The target was an SCP2 domain-containing protein from an unclassified member of the Oceanospirillaceae. The site was a patch of loops and neighbouring strands, where acidic side chains sat beside small hydrophobic ones and exposed backbone.

Target sequence, possibly one domain of the protein: MLDLEDLFQQMQQRFNAQAAENIEAVFQYNLSDQQAFSCEIKDASCSFKSGVHAAPDIVLTLSSDLIVEIIAGQADAMPAFMEGSIVAEGDLTLAPALASLFANANE

Starting binder, a 118-residue nanobody: EVQLQASGGGLVQPGGSLRLSCAASGIDFDFYRMSWYRQAPGKQREVVATIFLSGTTYYQDSVEGRFTISRDMAKNTVYLQMNSLKPEDTAVYFCNARRTAYGREDYWGQGTQVTVSS

A model of the two together, with the target as the first chain:
Amino acid sequence: MLDLEDLFQQMQQRFNAQAAENIEAVFQYNLSDQQAFSCEIKDASCSFKSGVHAAPDIVLTLSSDLIVEIIAGQADAMPAFMEGSIVAEGDLTLAPALASLFANANE
Amino acid sequence: EVQLQASGGGLVQPGGSLRLSCAASGIDFDFYRMSWYRQAPGKQREVVATIFLSGTTYYQDSVEGRFTISRDMAKNTVYLQMNSLKPEDTAVYFCNARRTAYGREDYWGQGTQVTVSS
Repeated sequence: MLDLEDLFQQMQQRFNAQAAENIEAVFQYNLSDQQAFSCEIKDASCSFKSGVHAAPDIVLTLSSDLIVEIIAGQADAMPAFMEGSIVAEGDLTLAPALASLFANANE
Repeated sequence: EVQLQASGGGLVQPGGSLRLSCAASGIDFDFYRMSWYRQAPGKQREVVATIFLSGTTYYQDSVEGRFTISRDMAKNTVYLQMNSLKPEDTAVYFCNARRTAYGREDYWGQGTQVTVSS
């Protein structure tokens, strides 16, 4: 059972404000086995809220196990997207930014 | 020239229904996410519902199950069917088109007044 408060804290800790410059968007995370949440990126900041946003820019559907593995660095988002483990809808130009936004810029 | 023309507002009793329309010209729906927003007196504008090209829809919690966003691609028109209306739904309703490819652009229509009162 995923604790969203803990997930938000982990994602906030990994948030890369420099990568978020010039991004103003709402990312909707629909977890296939648990409550959804959204992340609003604005002014090089991220804000998390449980539930469904009424105007997301991009919607990502994945399992809670997968998002935990990605945050922990045990799985990569882009391969998961390519194999269909993450399904995306909306402004797909935002999808490549996910790796930069929530993993420290060290590569 | 891009224009979004919202219509269909009016005065209705609690529990009643209205259907809002937003006719668009100068844009191609294939590249836009379409939304309805509303603004009540003394409050900030808030999003109500969104529809993507795929037909996938998203709703504010307070209207889910009562409101339905839809569109007619042939008429280039977006609709908001509002059922089980409550006094708290009283607001000016605006339609919005936000580009989802080839750069970010926003367009707003003029509002249409919805008043729910006995």

Nothing was measured experimentally: all structures and binding effects were computational predictions. Numbering runs sequentially along each chain, without an antibody scheme.

At the start, the binder's R33, R98 and R104 formed salt bridges with target D57. Its CDR2 loop, helped by framework residue V47, covered target A54 through P56 and reached E89. Each variant was built on the best design so far, the incumbent, and its mutations were carried forward only if it did better.

Taken alone, the T56H variant was predicted to bind about as tightly as the incumbent. In CDR2, threonine had both hydrogen-bonded to target E89 and rested against it. Histidine kept the hydrogen bond without the packing, which suggested that either polar side chain could serve this glutamate. Threonine stayed.

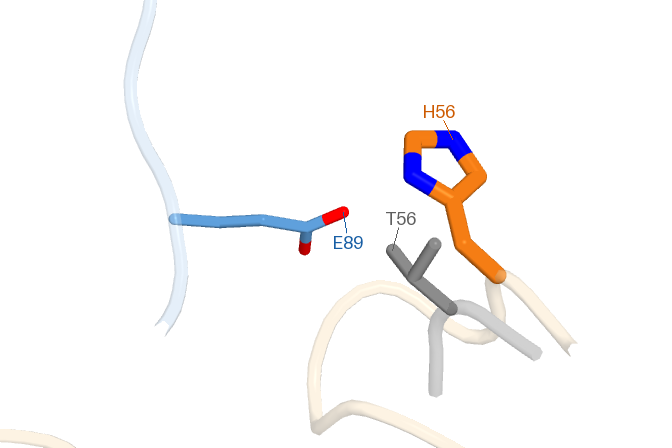
T56H beside target E89, with the old side chain in gray, the new one in orange and the target in blue. Dashes in these pictures mark polar contacts in a single prediction; the text goes by what most predictions agree on, which may be fewer bonds.

Per the model, L53S probably enhanced recognition of the target, and it became the incumbent. Neither residue at this CDR2 position made a lasting target contact, so any benefit seemed indirect, perhaps from a small polar residue letting the loop settle differently. Elsewhere, binder R33 gained packing against target A55, and binder R104 hydrogen-bonded to the backbone of target E24.

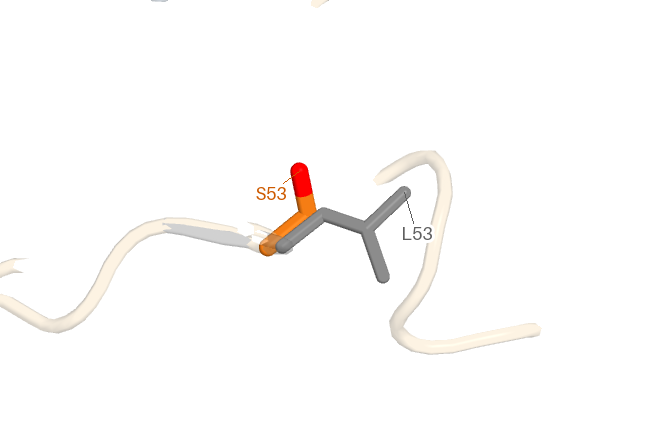
L53S, with no target residue near enough to be drawn.

After S54N+Y102V, the binder showed a large predicted loss in affinity, and it could no longer be placed reliably on the target. S54 in CDR2 had hydrogen-bonded to target E89, while Y102 in CDR3 had no consistent partner. Disturbing the serine's bond was a plausible cause, but the two mutations were never separated.

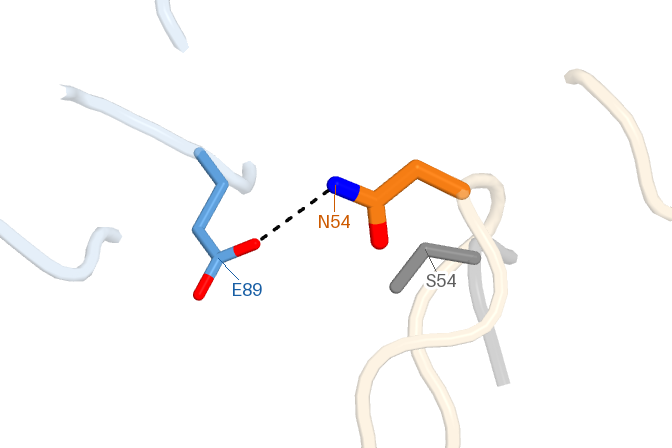
S54N beside target E89.

With A101G on the binder, its computed affinity fell. The CDR3 alanine had made no regular contact, whereas glycine formed backbone-to-backbone hydrogen bonds with target G90 and L92. Binder S54 and Y58 also gained bonds to target E89 and N30, respectively. These added contacts did not explain the decline, and the variant was set aside.

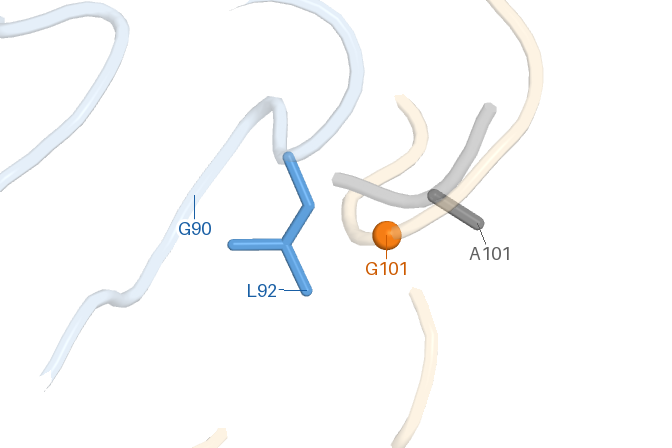
A101G near target G90 and L92, with the old binder laid onto the new pose.

On its own, the T50V variant was expected to bind far less tightly than the incumbent. This CDR2 threonine had hydrogen-bonded to the backbone of target A54 and leaned on A55. With valine, no dependable binding arrangement emerged. Valine has nearly the same shape but carries a methyl in place of the hydroxyl, so the missing hydrogen bond was the likely cause.

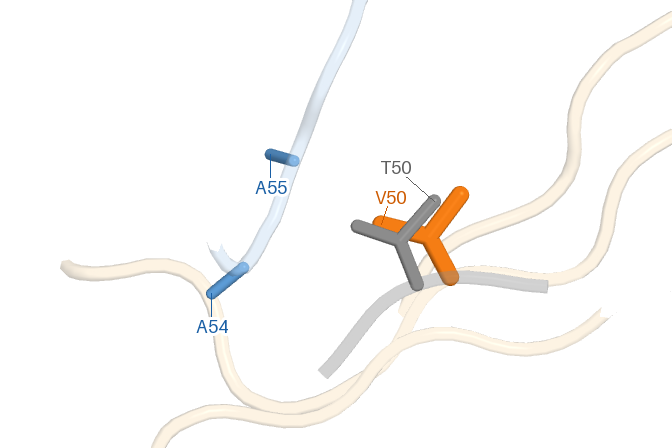
T50V beside target A54 and A55.

According to the model, F52L+A101G greatly enhanced recognition, and both mutations entered the incumbent. In CDR2, phenylalanine had lain against target P56, E89 and G90, while the smaller leucine touched only E89. The backbone of binder G101 now hydrogen-bonded to target D91. Binder S54 and T56 gained packing against target E89, as did binder R104 against target L94, although binder R33 loosened its hold on target A55 and P56.

Since A101G alone had hurt, leucine made the difference when glycine was present, perhaps by leaving CDR3 room to seat differently. F52L was never tried without the glycine.

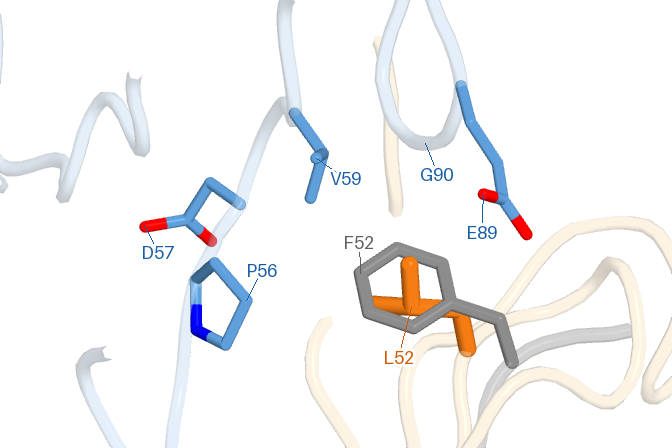
F52L among target P56, D57, V59, E89 and G90.

Following T100H, the binder showed a predicted gain in affinity, and the mutation was kept. Both residues at this CDR3 position rested against target D91. With histidine, however, binder G101 added a backbone hydrogen bond to target T93, and binder L52 reached target P56. The flat ring may have fitted against the aspartate in a way that positioned both loops better.

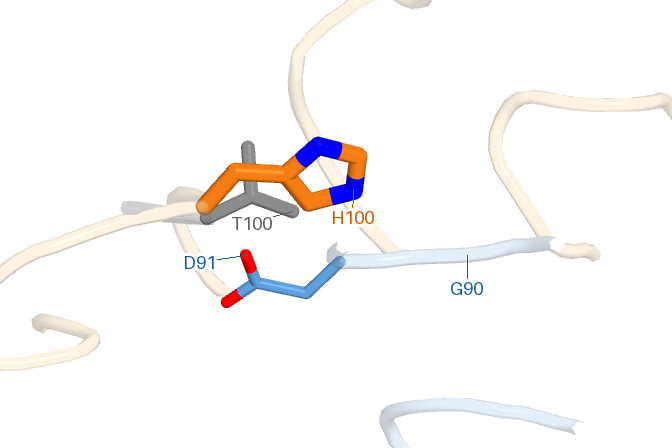
T100H beside target G90 and D91.

When the binder carried T56V+Y58I, its modelled affinity dropped. Valine could not keep threonine's hydrogen bond and only grazed target E89. Also in CDR2, tyrosine had spanned target V52, A54, P56 and V59, while isoleucine reached just A54 and P56. Either the lost bond or the reduced cover of this hydrophobic patch could have been responsible.

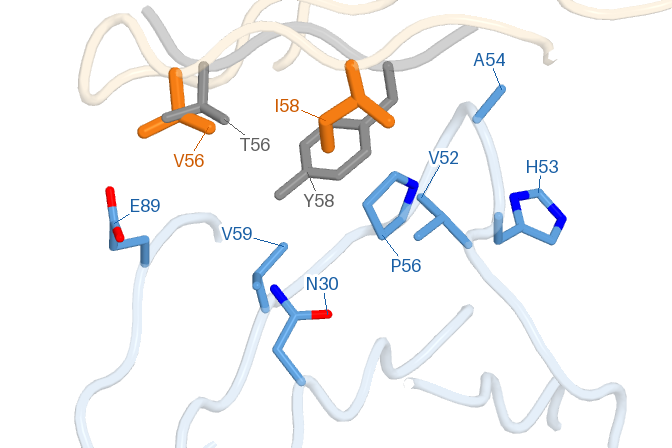
T56V+Y58I with target N30, V52, H53, A54, P56, V59 and E89.

The H100G+G101A variant was predicted to bind much less tightly than the incumbent. At binder position 100, packing against target D91 gave way to a backbone hydrogen bond. At 101, alanine touched target L94 but lost glycine's bonds to target D91 and T93. Binder R104 also let go of all three of those residues. CDR3 appeared to have rearranged, though neither mutation could be blamed alone.

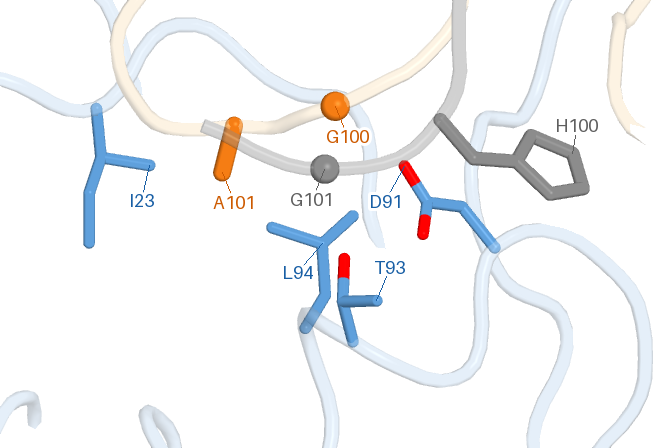
H100G+G101A near target I23, D91, T93 and L94, with the old binder laid onto the new pose.

Per the model, T56R probably left recognition intact. Arginine replaced threonine's hydrogen bond to target E89 with a salt bridge and packing, while binder L52 lost its contact with that glutamate. The charge pairing may have been offset by this loss, or by the cost of ordering a long side chain. The incumbent was unchanged.

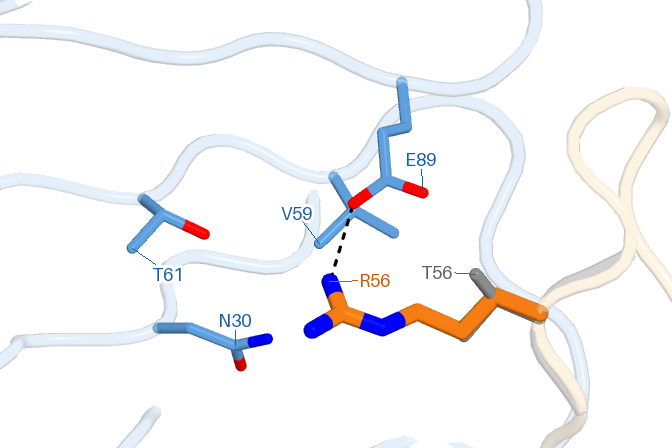
T56R with target N30, V59, T61 and E89.

After L52Y, the binder showed a steep loss in computed affinity. Leucine had fitted against target P56 and E89, but the tyrosine variant yielded no trustworthy complex. Together with the earlier comparison of phenylalanine and leucine, this suggested that an aromatic ring was too bulky here, at least with glycine at binder position 101.

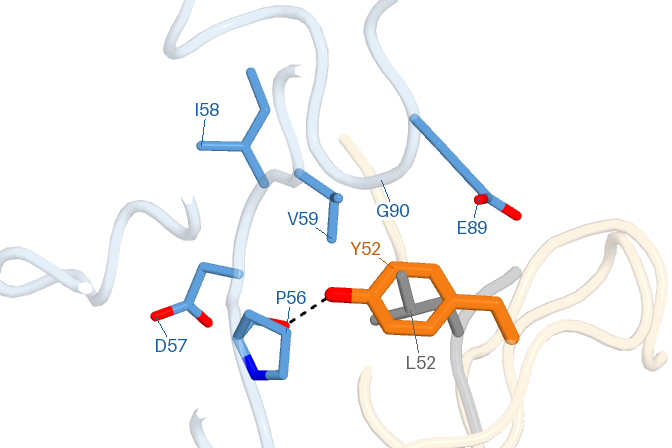
L52Y among target P56, D57, I58, V59, E89 and G90.

With R33Y+R98K in place, predicted affinity fell sharply. R33 in CDR1 had formed a salt bridge with target D57 and a hydrogen bond to the backbone of target A55. Tyrosine touched and hydrogen-bonded to D57, but supplied neither the charge nor the backbone bond. In CDR3, lysine preserved position 98's salt bridge to the same aspartate. That made R33Y the likelier culprit, although it was not isolated.

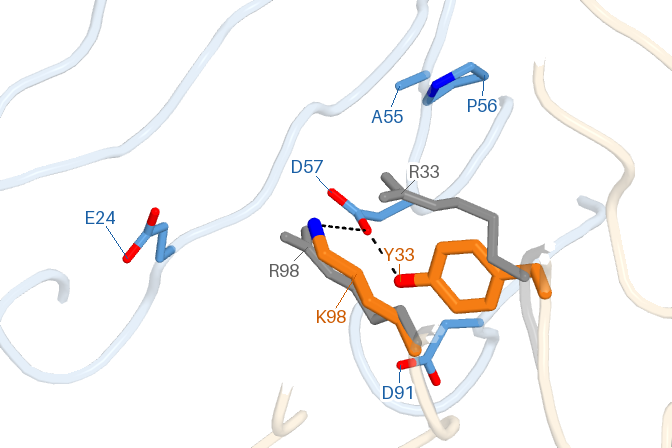
R33Y+R98K with target E24, A55, P56, D57 and D91.

The R33Y+H100N variant was expected to bind far more weakly than the incumbent. Here tyrosine gave up arginine's contacts with target A55 and D57 and bonded to the backbone of target D91. Asparagine scarcely reached D91, where histidine had packed, and binder R104 lost its salt bridge to that residue. Weaker pairing with both aspartates probably contributed, but each mutation's share was unclear.

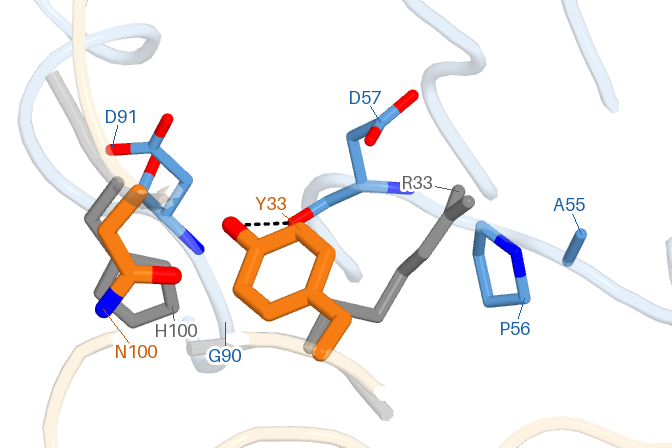
R33Y+H100N with target A55, P56, D57, G90 and D91.

In the model, S53Y probably impaired recognition. Serine had only brushed target G90, and tyrosine packed against it. Although binder T56 and Y58 gained contacts with target E89, binder L52 lost target P56 and binder G101 lost its bond to target T93. Serine had now beaten both leucine and tyrosine, suggesting that bulk at this position disturbed the fit nearby.

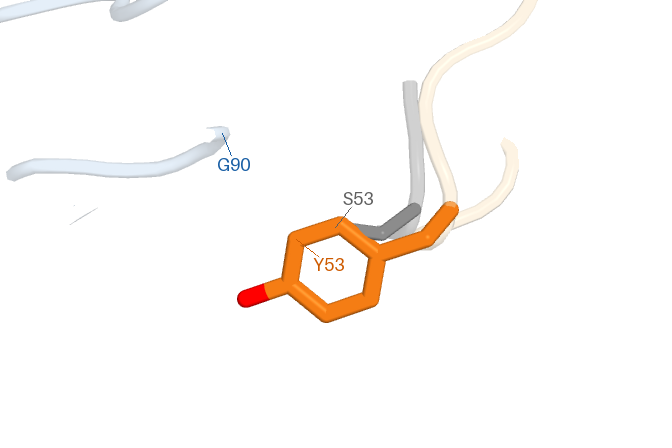
S53Y beside target G90.

Following Y58L+R98L, the binder showed a large predicted drop in affinity. Leucine at 58 kept target A54 and P56 but lost V52 and V59, just as isoleucine had. Leucine at 98 could not form a salt bridge with target D57, and binder R33 lost its bridge too. The variant thus eroded both hydrophobic cover and charge pairing, either of which could have been costly.

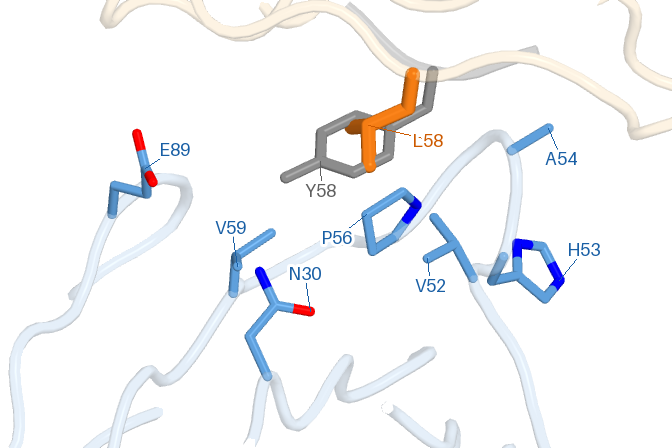
Y58L with target N30, V52, H53, A54, P56, V59 and E89.

When the binder carried R104G, its computed affinity held steady. This CDR3 arginine had made a salt bridge with target D91, a hydrogen bond to T93 and packing against L94, whereas glycine merely skimmed target E24. Binder Y102 may have compensated, since it now lay against target I23 and paired backbones with E24. Arginine stayed, but looked dispensable despite its contacts.

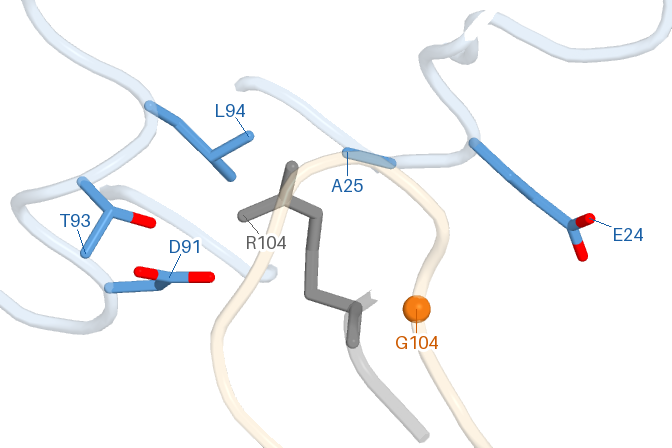
R104G with target E24, A25, D91, T93 and L94.

The L52F+G101A variant, which restored two starting residues, was predicted to bind far less tightly than the incumbent. Phenylalanine touched more of the target than leucine, adding V59 and G90. Alanine, however, lost the backbone bonds to target D91 and T93, and binder R104 lost its contacts in that region. Broader packing by CDR2 apparently could not make up for a poorly seated CDR3.

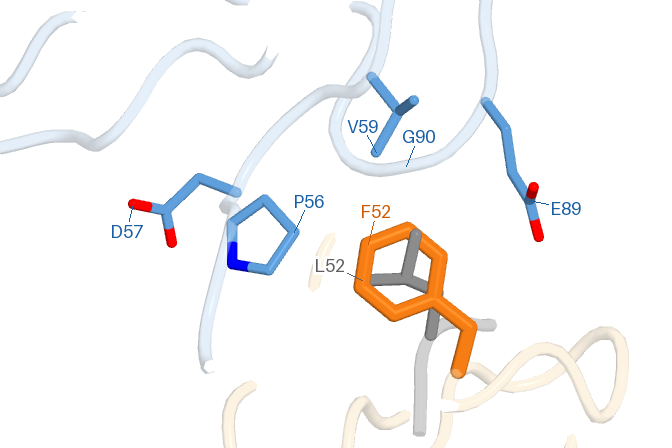
L52F among target P56, D57, V59, E89 and G90.

Per the model, T50V+H100K probably weakened recognition. Valine still touched target A55 but lacked threonine's bond to the backbone of target A54, and binder V47 slipped off that alanine. Lysine lay against target D91 as histidine had. The result fitted the earlier evidence for the threonine hydroxyl, although lysine's part could not be separated.

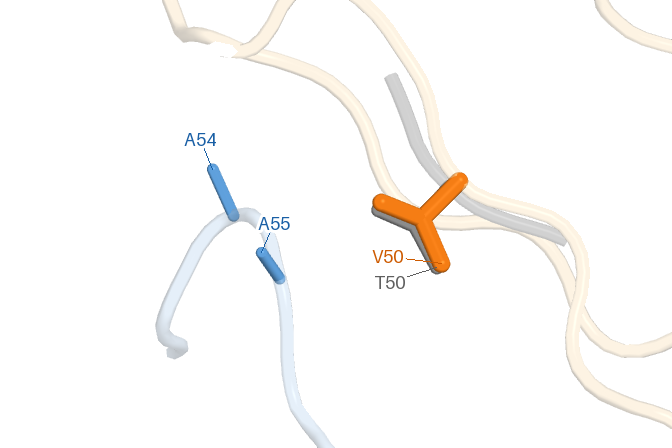
T50V next to target A54 and A55.

After H100R, the binder showed a predicted loss in affinity relative to the incumbent. Arginine packed against target D91, like histidine, but formed no salt bridge despite its charge. The contacts that had arrived with histidine disappeared: binder L52 with target P56, and binder G101 with target T93. Shape seemed to matter more here than positive charge.

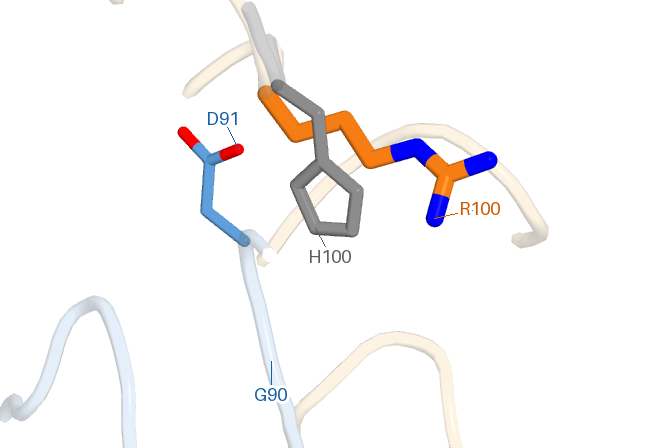
H100R beside target G90 and D91.

The best design overall carried F52L+L53S+T100H+A101G. It was predicted to bind far better than the starting nanobody, and its interface was modelled with confidence.

Final sequence: EVQLQASGGGLVQPGGSLRLSCAASGIDFDFYRMSWYRQAPGKQREVVATILSSGTTYYQDSVEGRFTISRDMAKNTVYLQMNSLKPEDTAVYFCNARRHGYGREDYWGQGTQVTVSS

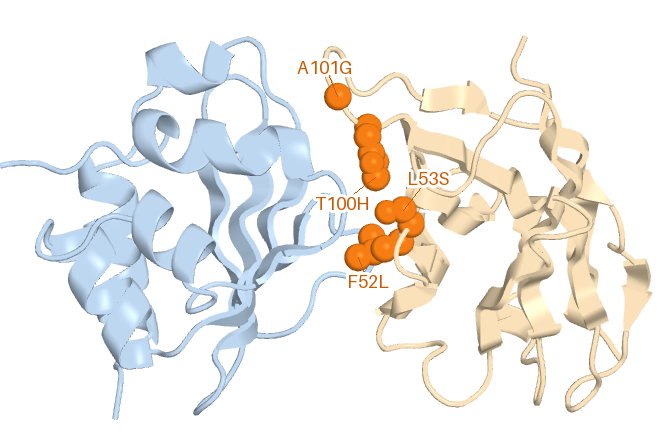
The final complex, with the target in pale blue, the binder in pale orange and the side chains that differ from the start as orange spheres.

Across these variants, the predictions favored a binder that held the target's A54 to D57 loop in several ways. Positive side chains at binder positions 33 and 98 paired with the aspartate, the hydroxyl of binder T50 bonded to the backbone, and the broad ring of binder Y58 covered the adjoining hydrophobic patch. The evidence for 33, 58 and 98 came only from paired mutations. Target E89 was met by polar partners on the binder: serine at 54, and threonine, histidine or arginine at 56.

The predicted gains came largely from smaller side chains. On the binder, leucine at 52 together with glycine at 101 appeared to let the CDR3 backbone engage the target around D91, with serine preferred at 53 and histidine at 100. Position 104 tolerated the loss of its side chain. The changes to avoid were aromatics at 52 alongside that glycine, bulk at 53, arginine at 100, removal of the hydroxyl at 50, and combinations that stripped the charge from 33 or 98 or the ring from 58.